The target is cystatin-A5-like, from Rana temporaria.

Target sequence: MSFTLPGGWSTPRPATAKDQAVADKVKDLFVTQSKTHPSKFKVHSVITQTVAGYKYWMEVDTGNNSYVHIYVLEPMPSANEKPKLLSFKLNKKKGEKLGDC

Starting binder sequence: SNLPIDPDYAIVLLVEFLKPSPKSTRNKFRKYLRKQGYRLLRTKRDKNGRYLWLLFVRPARIGESKMEIYELVLKGFKGFDYTLAAERQPIQ

Backbone model:
Amino acid sequence: MSFTLPGGWSTPRPATAKDQAVADKVKDLFVTQSKTHPSKFKVHSVITQTVAGYKYWMEVDTGNNSYVHIYVLEPMPSANEKPKLLSFKLNKKKGEKLGDC
Amino acid sequence: SNLPIDPDYAIVLLVEFLKPSPKSTRNKFRKYLRKQGYRLLRTKRDKNGRYLWLLFVRPARIGESKMEIYELVLKGFKGFDYTLAAERQPIQ
Repeated sequence: MSFTLPGGWSTPRPATAKDQAVADKVKDLFVTQSKTHPSKFKVHSVITQTVAGYKYWMEVDTGNNSYVHIYVLEPMPSANEKPKLLSFKLNKKKGEKLGDC
Repeated sequence: SNLPIDPDYAIVLLVEFLKPSPKSTRNKFRKYLRKQGYRLLRTKRDKNGRYLWLLFVRPARIGESKMEIYELVLKGFKGFDYTLAAERQPIQ
């Protein structure tokens, strides 16, 4: 039998207000874990993976022409859990390919 | 569920662990999911033999909701750190 792995990643798209709300919920975790002090935390683009909930890679403008990529799990609402910051990549240029930790 | 079997399709369920997981966790997933008709098809392990993900398969049913598939798994495994993805795939 030949089955493929579920959960392909979307193509990149511009961020929406909903994406920004998810990022805002993990911002403090990012600041603590990265030991950085972003002057701005604006999501520019995302890719998503439809799981039970959503997984995101987000391109975040942190100010001063500096970008980071954050990897976020948003659980299903029925799980009644906060979004989780799974990992991140620092020192990105605008437009660098999202994905892969 | 009382929905009719769709003989041409399977539900393929990926359980992906946030951290590499021991065999005992794999065994718990296998035992619970077998009750829902799943069989363990494939796994991925790291260099230390711990599990990164488990791939399960079962016959599909006509009209199934992906949300219901996820909720049945999540009810059995609160407190474990994993994600789920499911797809309906043709049986070749």

Every structure and binding outcome described here comes from computation, and none has been measured.

## Mutant 1

The binder's substitutions are valine 12 to glutamate and proline 90 to isoleucine. Val12, in strand 1, packs against target Phe3 and Pro6, while Pro90, in strand 4, grazes Phe3. In this mutant, the predicted hold on the target is far weaker, and no reliable complex emerges. Burying a charge against nonpolar rings is a likely cost, though Ile90 may contribute.

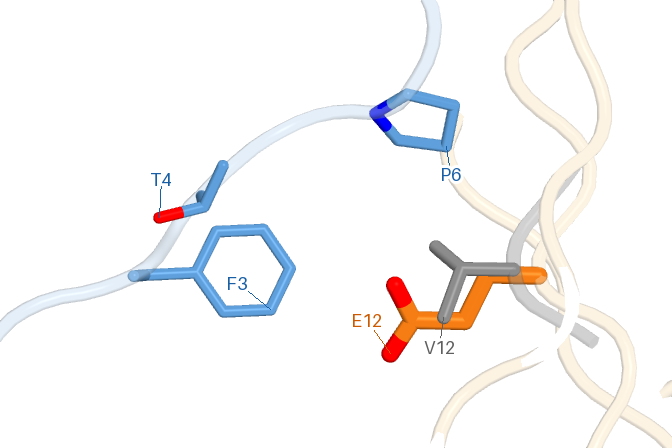
Valine 12 to glutamate near target Phe3, Thr4 and Pro6, with the old side chain gray, the new one orange and target residues blue. In every panel, a dashed line is a polar contact in that particular model; the text goes by what most predictions agree on, which may be fewer bonds.

## Mutant 2

This mutant combines arginine 42 to glutamate, leucine 74 to proline and glutamine 89 to asparagine. Arg42 (strand 2) hydrogen-bonds to the backbone of target Phe3, and Leu74 (helix 2) touches target Met76. Gln89 (strand 4) lies against Phe3 and hydrogen-bonds to the backbone and side chain of target Thr4. The predicted grip loosens sharply, with no dependable placement. Charge reversal, a proline within a helix and a shorter amide are all plausible causes.

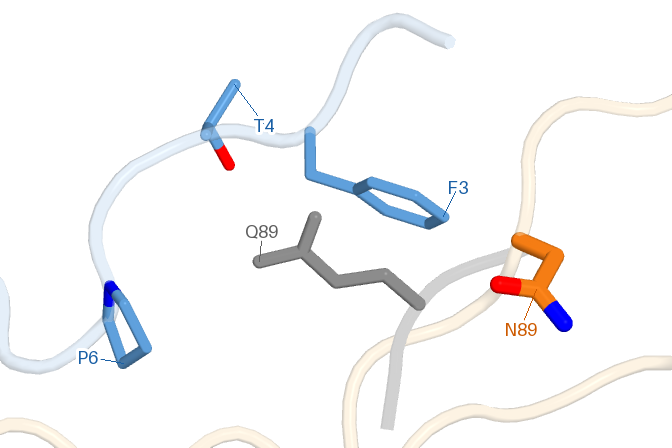
Glutamine 89 to asparagine, overlaid on the parent's pose, with target Phe3, Thr4 and Pro6.

## Mutant 3

Next come tyrosine 70 to leucine and glutamine 89 to serine. Tyr70, in helix 2, covers target Val51, Ala52 and Met76, and Gln89 engages target Phe3 and Thr4. Set against the parent sequence, this mutant is predicted to be a much weaker binder. Its position is uncertain, perhaps because both smaller side chains fall short of their partners.

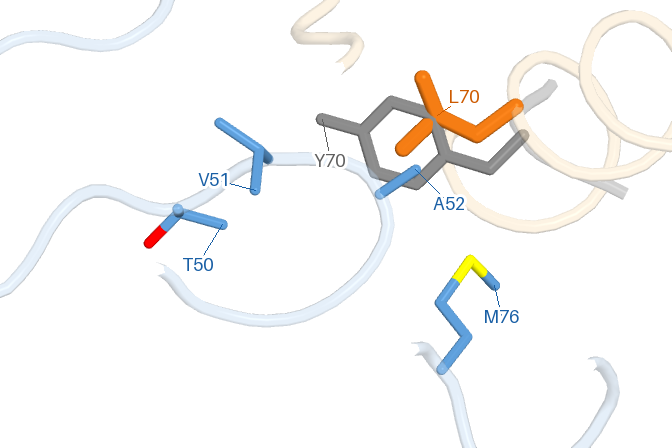
Tyrosine 70 to leucine, with target Thr50, Val51, Ala52 and Met76.

## Mutant 4

The substitutions are valine 12 to methionine, leucine 14 to tyrosine and arginine 39 to leucine. In strand 1, Val12 meets target Phe3 and Pro6, and Leu14 meets Pro6. Arg39, in strand 2, brushes target Met1. With these changes, predicted affinity falls steeply. Met12 keeps its partners and Tyr14 adds target Leu5, but Leu39 makes no lasting contact, and binder Arg42 and Val57 lose Phe3. The bulkier residues may displace the target's N-terminal segment.

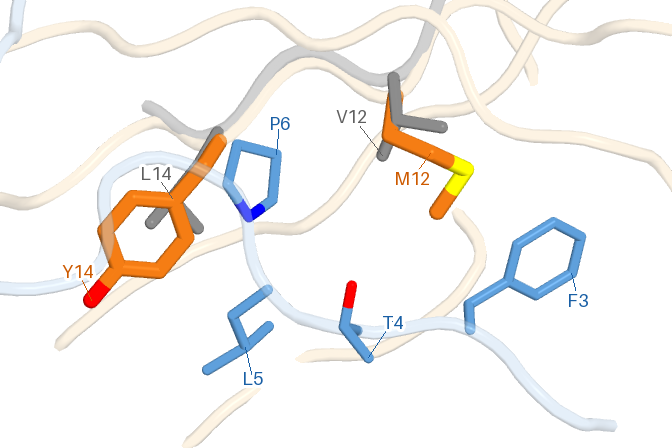
Valine 12 to methionine and leucine 14 to tyrosine, with target Phe3, Thr4, Leu5 and Pro6.

## Mutant 5

Strand 4 receives leucine 84 to valine and glutamate 87 to aspartate. Leu84 touches target Ala52 and shares a backbone hydrogen bond with it. Glu87 rests on target Pro6 and hydrogen-bonds to the Gly7 backbone. Predicted association is favored over that of the parent sequence, so both substitutions carry forward.

Val84 retains only the backbone bond, and Asp87 only the Pro6 contact. Binder Leu14 gains target Leu5, while Arg42 loses its bond to Phe3. Shorter side chains may let the surfaces settle differently, but the contacts do not clearly explain the gain.

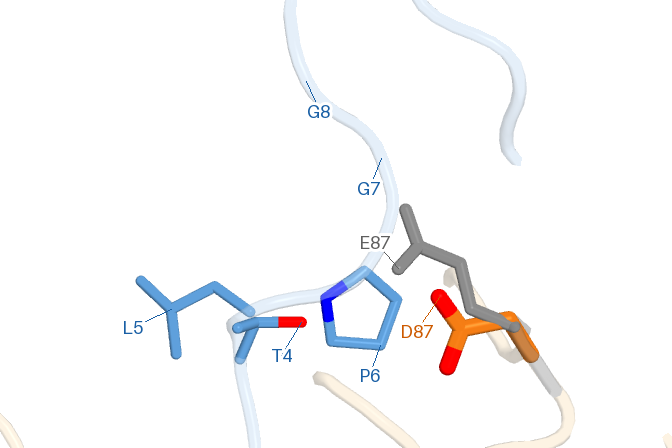
Glutamate 87 to aspartate, with target Thr4, Leu5, Pro6, Gly7 and Gly8.

## Mutant 6

Here the changes are tryptophan 53 to glutamate and threonine 83 to valine. Trp53 (strand 3) lies against target Leu5. Thr83 (strand 4) touches target Val51, Lys55 and Leu73 and hydrogen-bonds to Lys55. The pair leaves the predicted hold looser. Glu53 hardly reaches Leu5, which binder Leu14 also loses, and Val83, lacking a hydroxyl, gives up Lys55. Either loss could be responsible.

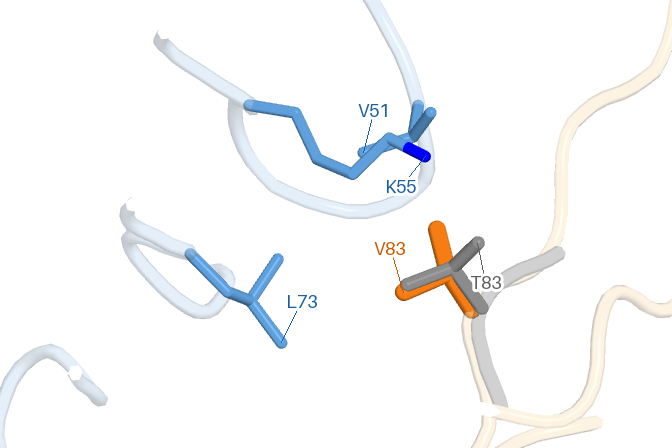
Threonine 83 to valine, with target Val51, Lys55 and Leu73.

## Mutant 7

This mutant pairs glutamate 68 to alanine with threonine 83 to serine. Glu68, in helix 2, has no stable target contact, whereas Thr83 meets target Val51, Lys55 and Leu73. The predicted hold is essentially unchanged, and the parent sequence stays. Ala68 remains uninvolved, and Ser83 loses Leu73 but keeps Val51 and the Lys55 hydrogen bond. This suggests that threonine's hydroxyl matters more than its methyl.

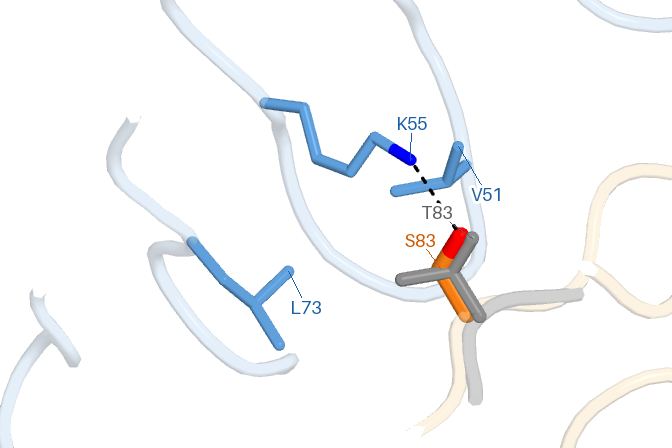
Threonine 83 to serine, with target Val51, Lys55 and Leu73.

## Mutant 8

The substitutions are glutamate 16 to leucine and aspartate 87 to isoleucine. Glu16, in strand 1, forms a salt bridge with target Lys55, and Asp87 touches target Pro6. The modelled grip loosens greatly, with no convincing arrangement of the chains. Leucine cannot pair with lysine's charge, which may account for part of the drop.

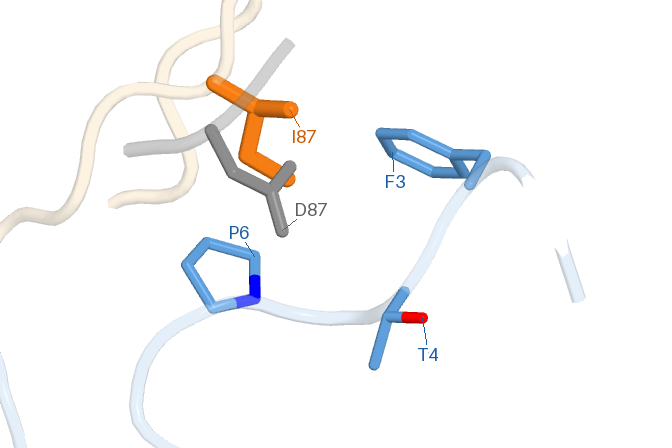
Aspartate 87 to isoleucine, with target Phe3, Thr4 and Pro6.

## Mutant 9

Now valine 57 to isoleucine accompanies aspartate 87 to phenylalanine. Val57, in strand 3, contacts target Phe3, and Asp87 contacts target Pro6. Compared with the parent sequence, this is a far weaker predicted binder, without a trustworthy pose. Position 87 may suit a polar group better than a hydrophobic one, although Ile57 could also crowd Phe3.

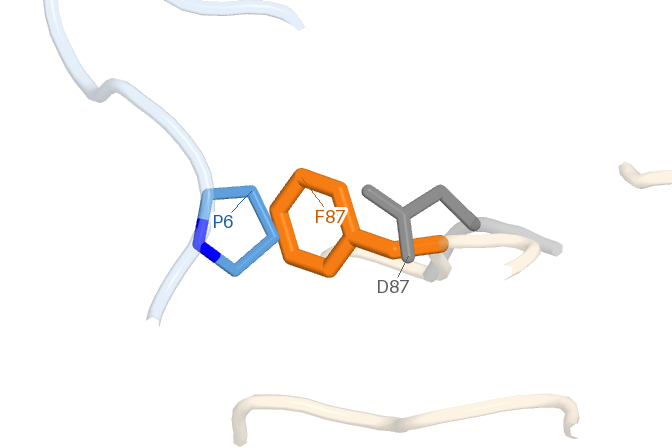
Aspartate 87 to phenylalanine, with target Pro6.

## Mutant 10

Two loop positions change, phenylalanine 77 to methionine and isoleucine 91 to valine. Phe77 has no persistent target contact, and Ile91 touches target Met1. Through these substitutions, predicted affinity rises, and the mutant becomes the parent sequence. Met77 stays off the interface and Val91 still touches Met1, so the contacts leave the gain unexplained.

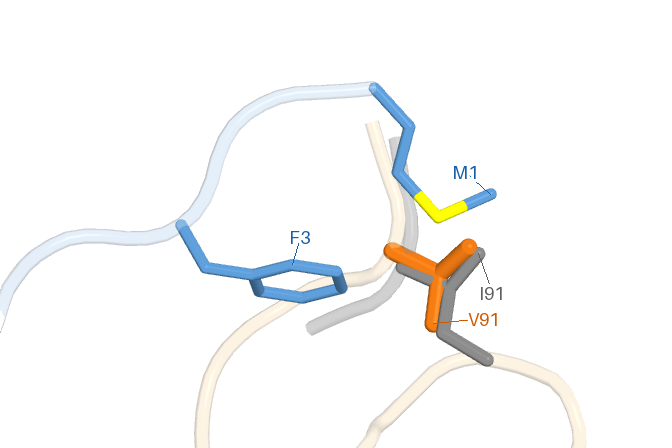
Isoleucine 91 to valine, with target Met1 and Phe3.

## Mutant 11

This mutant carries glutamate 71 to methionine, aspartate 87 to tryptophan and glutamine 89 to valine. Glu71, in helix 2, touches target Met76 and hydrogen-bonds to Ser78. Asp87 meets target Pro6, and Gln89 meets Phe3 and Thr4. Predicted association is strongly disfavored relative to the parent sequence, and the placement is unreliable. Losing the polar groups that bond to Ser78 and Thr4 probably hurts, as may the bulk of Trp87.

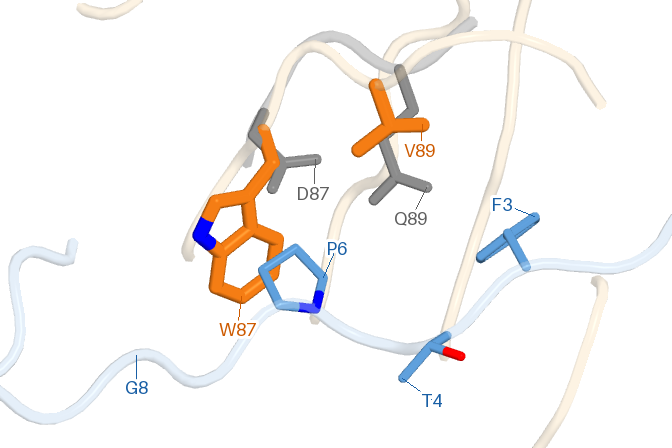
Glutamine 89 to valine and aspartate 87 to tryptophan, with target Phe3, Thr4, Pro6 and Gly8.

## Mutant 12

The changes are alanine 10 to leucine, glutamate 71 to glutamine and leucine 74 to methionine. Ala10, in strand 1, touches target Phe3. Glu71 engages target Met76 and Ser78, and Leu74 now only skims Ala52 and Met76. Together they leave the predicted hold much looser. Leu10 still meets Phe3, but Gln71 merely grazes Ser78, and Met74 grazes Ala52. Binder Leu14 and Val91 lose target Leu5 and Met1, hinting that Leu10 pushes that segment aside.

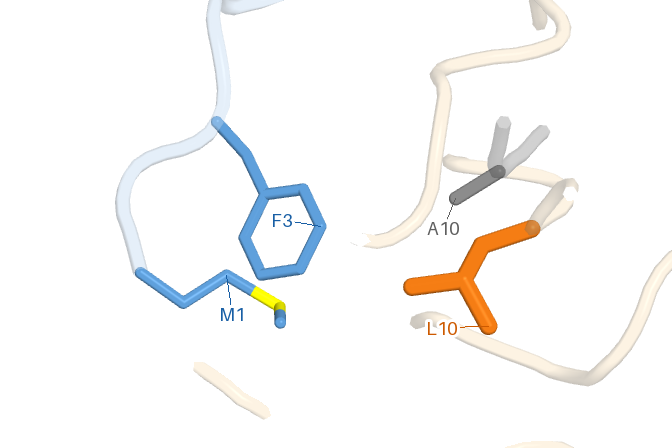
Alanine 10 to leucine, with target Met1 and Phe3.

## Mutant 13

Here leucine 18 to phenylalanine joins threonine 43 to isoleucine and threonine 83 to serine. Leu18, in a loop, touches target Leu86, while Thr43, in strand 2, has no regular partner. Thr83 meets target Val51, Lys55 and Leu73. In this mutant, the predicted hold is stronger, and all three enter the parent sequence.

Phe18 spans Leu86 and Leu73, covering the leucine that Ser83 releases. Ser83 keeps its Lys55 bond, and Ile43 makes no steady contact. The larger ring is a plausible contributor, since Ser83 brings no gain in mutant 7, but its effect is not isolated.

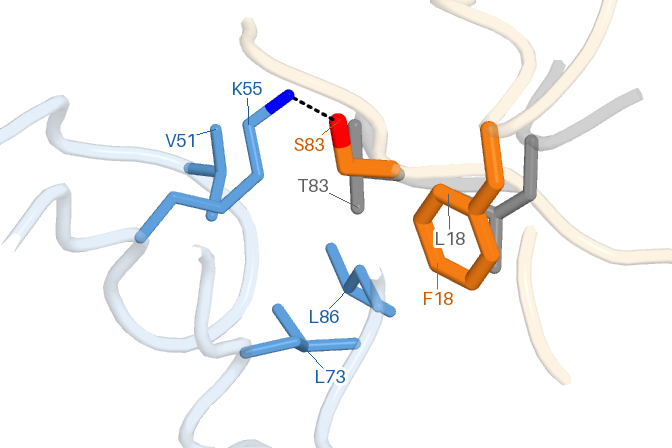
Threonine 83 to serine and leucine 18 to phenylalanine, with target Val51, Lys55, Leu73 and Leu86.

## Mutant 14

The substitutions are phenylalanine 18 to tyrosine and proline 90 to valine. Phe18 covers target Leu73 and Leu86, and Pro90 lightly touches target Phe3. The predicted grip loosens. Val90 makes the same faint contact, but Tyr18 loses Leu73, perhaps because a hydroxyl sits poorly on this nonpolar patch.

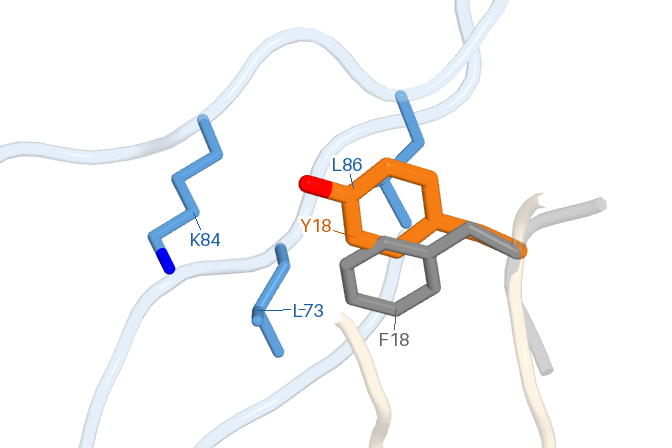
Phenylalanine 18 to tyrosine, with target Leu73, Lys84 and Leu86.

## Mutant 15

This mutant combines valine 12 to methionine and glutamine 89 to arginine. Val12 packs against target Phe3 and Pro6, while Gln89 lies on Phe3 and bonds to Thr4. Set against the parent sequence, it is a weaker predicted binder. Arg89 keeps the Thr4 bonds, and Met12 only brushes target Ser2 and Pro6. Binder Leu55 gains Pro6, but Val91 loses Met1, and positions 10, 12, 57 and 89 all lose Phe3. The longer side chains seem to unseat that ring.

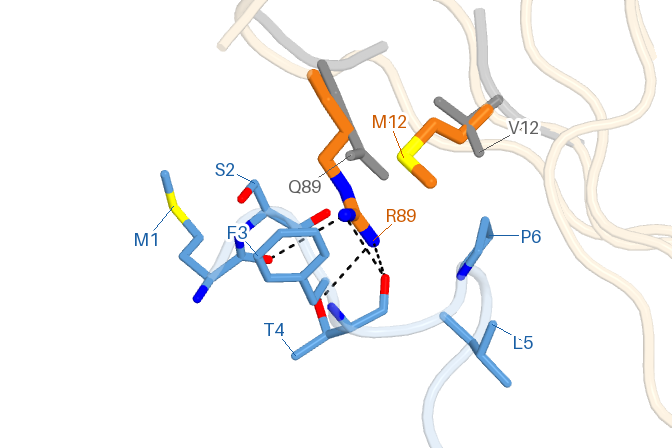
Glutamine 89 to arginine and valine 12 to methionine, with target Met1 through Pro6.

## Mutant 16

The changes are leucine 41 to valine, glutamate 71 to arginine and glutamine 89 to histidine. Leu41, in strand 2, touches target Phe3, Glu71 now just skims target Met76 and Ser78, and Gln89 engages Phe3 and Thr4. With these substitutions, computed affinity falls. Val41 and Arg71 lose steady contact. His89 keeps Phe3 and the Thr4 backbone bond but not the side-chain bond. Binder Ala10 and Leu14 also release Phe3 and Leu5, suggesting a poorer fit around the target's N-terminus.

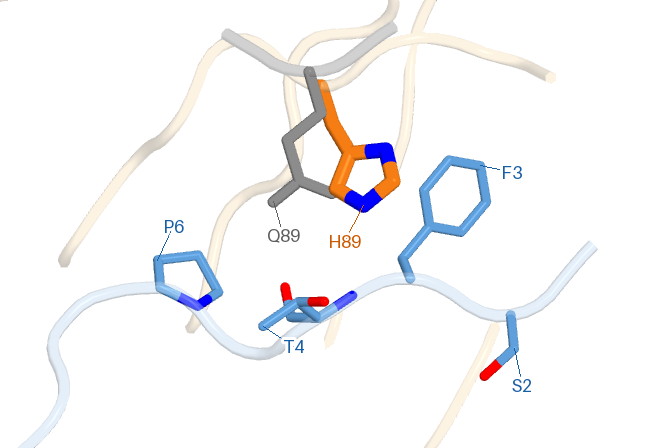
Glutamine 89 to histidine, with target Ser2, Phe3, Thr4 and Pro6.

## Mutant 17

Next are leucine 41 to alanine and tyrosine 70 to isoleucine. Leu41 meets target Phe3, and Tyr70 spans target Val51, Ala52 and Met76. Predicted association is heavily disfavored relative to the parent sequence, with no credible complex. Both side chains shrink, probably leaving gaps at separate hydrophobic patches.

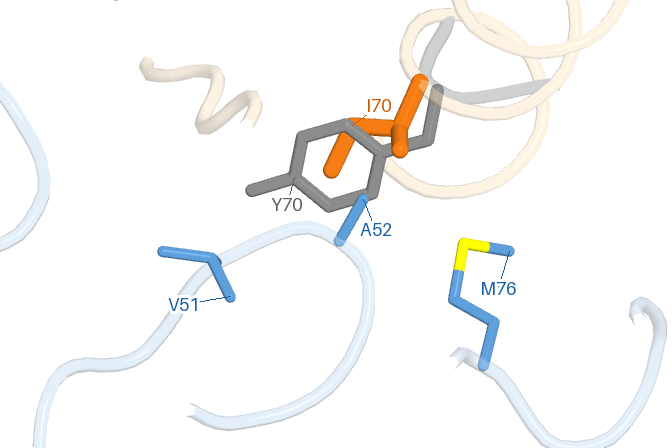
Tyrosine 70 to isoleucine, overlaid on the parent's pose, with target Val51, Ala52 and Met76.

## Mutant 18

This mutant pairs phenylalanine 18 to lysine with arginine 42 to lysine. Phe18 covers target Leu73 and Leu86, and Arg42 again bonds to the target Phe3 backbone. The pair leaves the predicted hold far looser. Lys18 retains only Leu86, and Lys42 has no lasting contact. Mutant 5 tolerates losing the Arg42 bond, so a charge beside the leucines is the likelier cause.

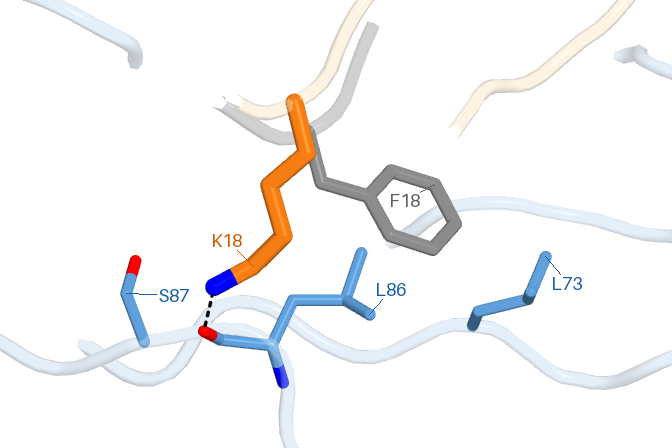
Phenylalanine 18 to lysine, with target Leu73, Leu86 and Ser87.

## Mutant 19

The substitutions are valine 57 to methionine and alanine 85 to isoleucine. Val57 touches target Phe3, and Ala85, in strand 4, touches target Pro6 and Val51. In this mutant, the predicted hold is weaker. Met57 keeps Phe3 and Ile85 adds target Gly7 and Gln49, yet binder Leu14 loses target Leu5. The added bulk may wedge the surfaces apart despite the new contacts.

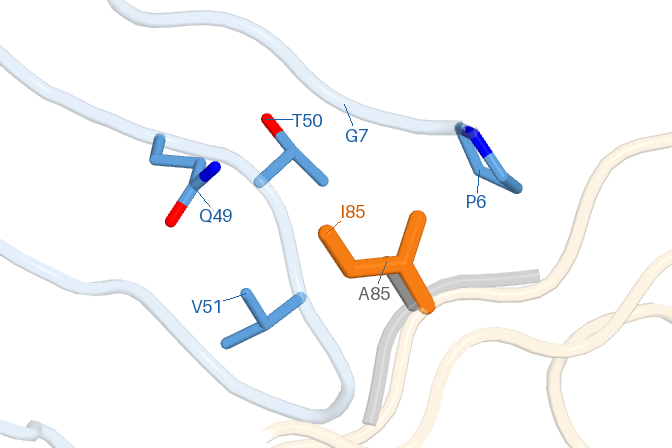
Alanine 85 to isoleucine, with target Pro6, Gly7, Gln49, Thr50 and Val51.

## What the predictions favor

The best design is mutant 13, which carries Phe18, Ile43, Met77, Ser83, Val84, Asp87 and Val91. Its interface is modelled with confidence, and its predicted binding is far better than that of the starting sequence.

Final binder sequence: SNLPIDPDYAIVLLVEFFKPSPKSTRNKFRKYLRKQGYRLLRIKRDKNGRYLWLLFVRPARIGESKMEIYELVLKGMKGFDYSVAADRQPVQ

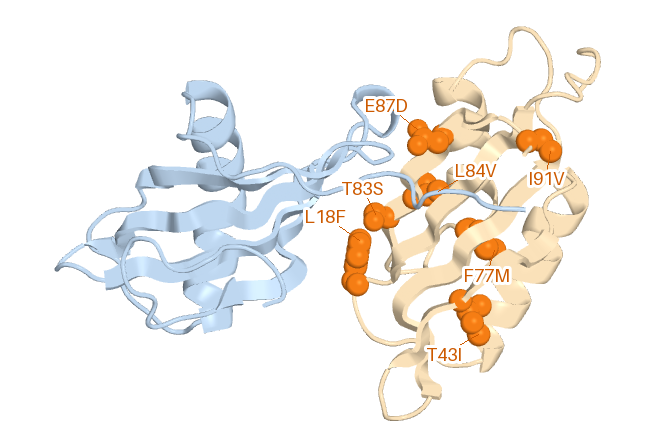
The final complex, with the target pale blue, the binder pale orange and side chains that differ from the start as orange spheres.

Because every mutant combines substitutions, individual preferences remain inferences. The predictions favor a close-fitting nonpolar surface for target Phe3, Leu5 and Pro6, built from compact binder residues at 10, 12, 57 and 85 alongside Leu14, Leu41, Trp53 and Leu55. Gln89 suits this segment by both packing against Phe3 and bonding to Thr4, and a short acidic residue suits position 87.

Elsewhere they favor aromatic rings, with binder Tyr70 over target Val51, Ala52 and Met76, and Phe18 over Leu73 and Leu86. Target Lys55 is well served by an acid at binder position 16 and a small hydroxyl-bearing residue at 83, while Val84 preserves the backbone bond to Ala52.

The predictions argue against extra bulk or buried charge around target Phe3, smaller residues at binder positions 41 and 70, polar groups at 18, large hydrophobic residues at 87, and replacing Gln89.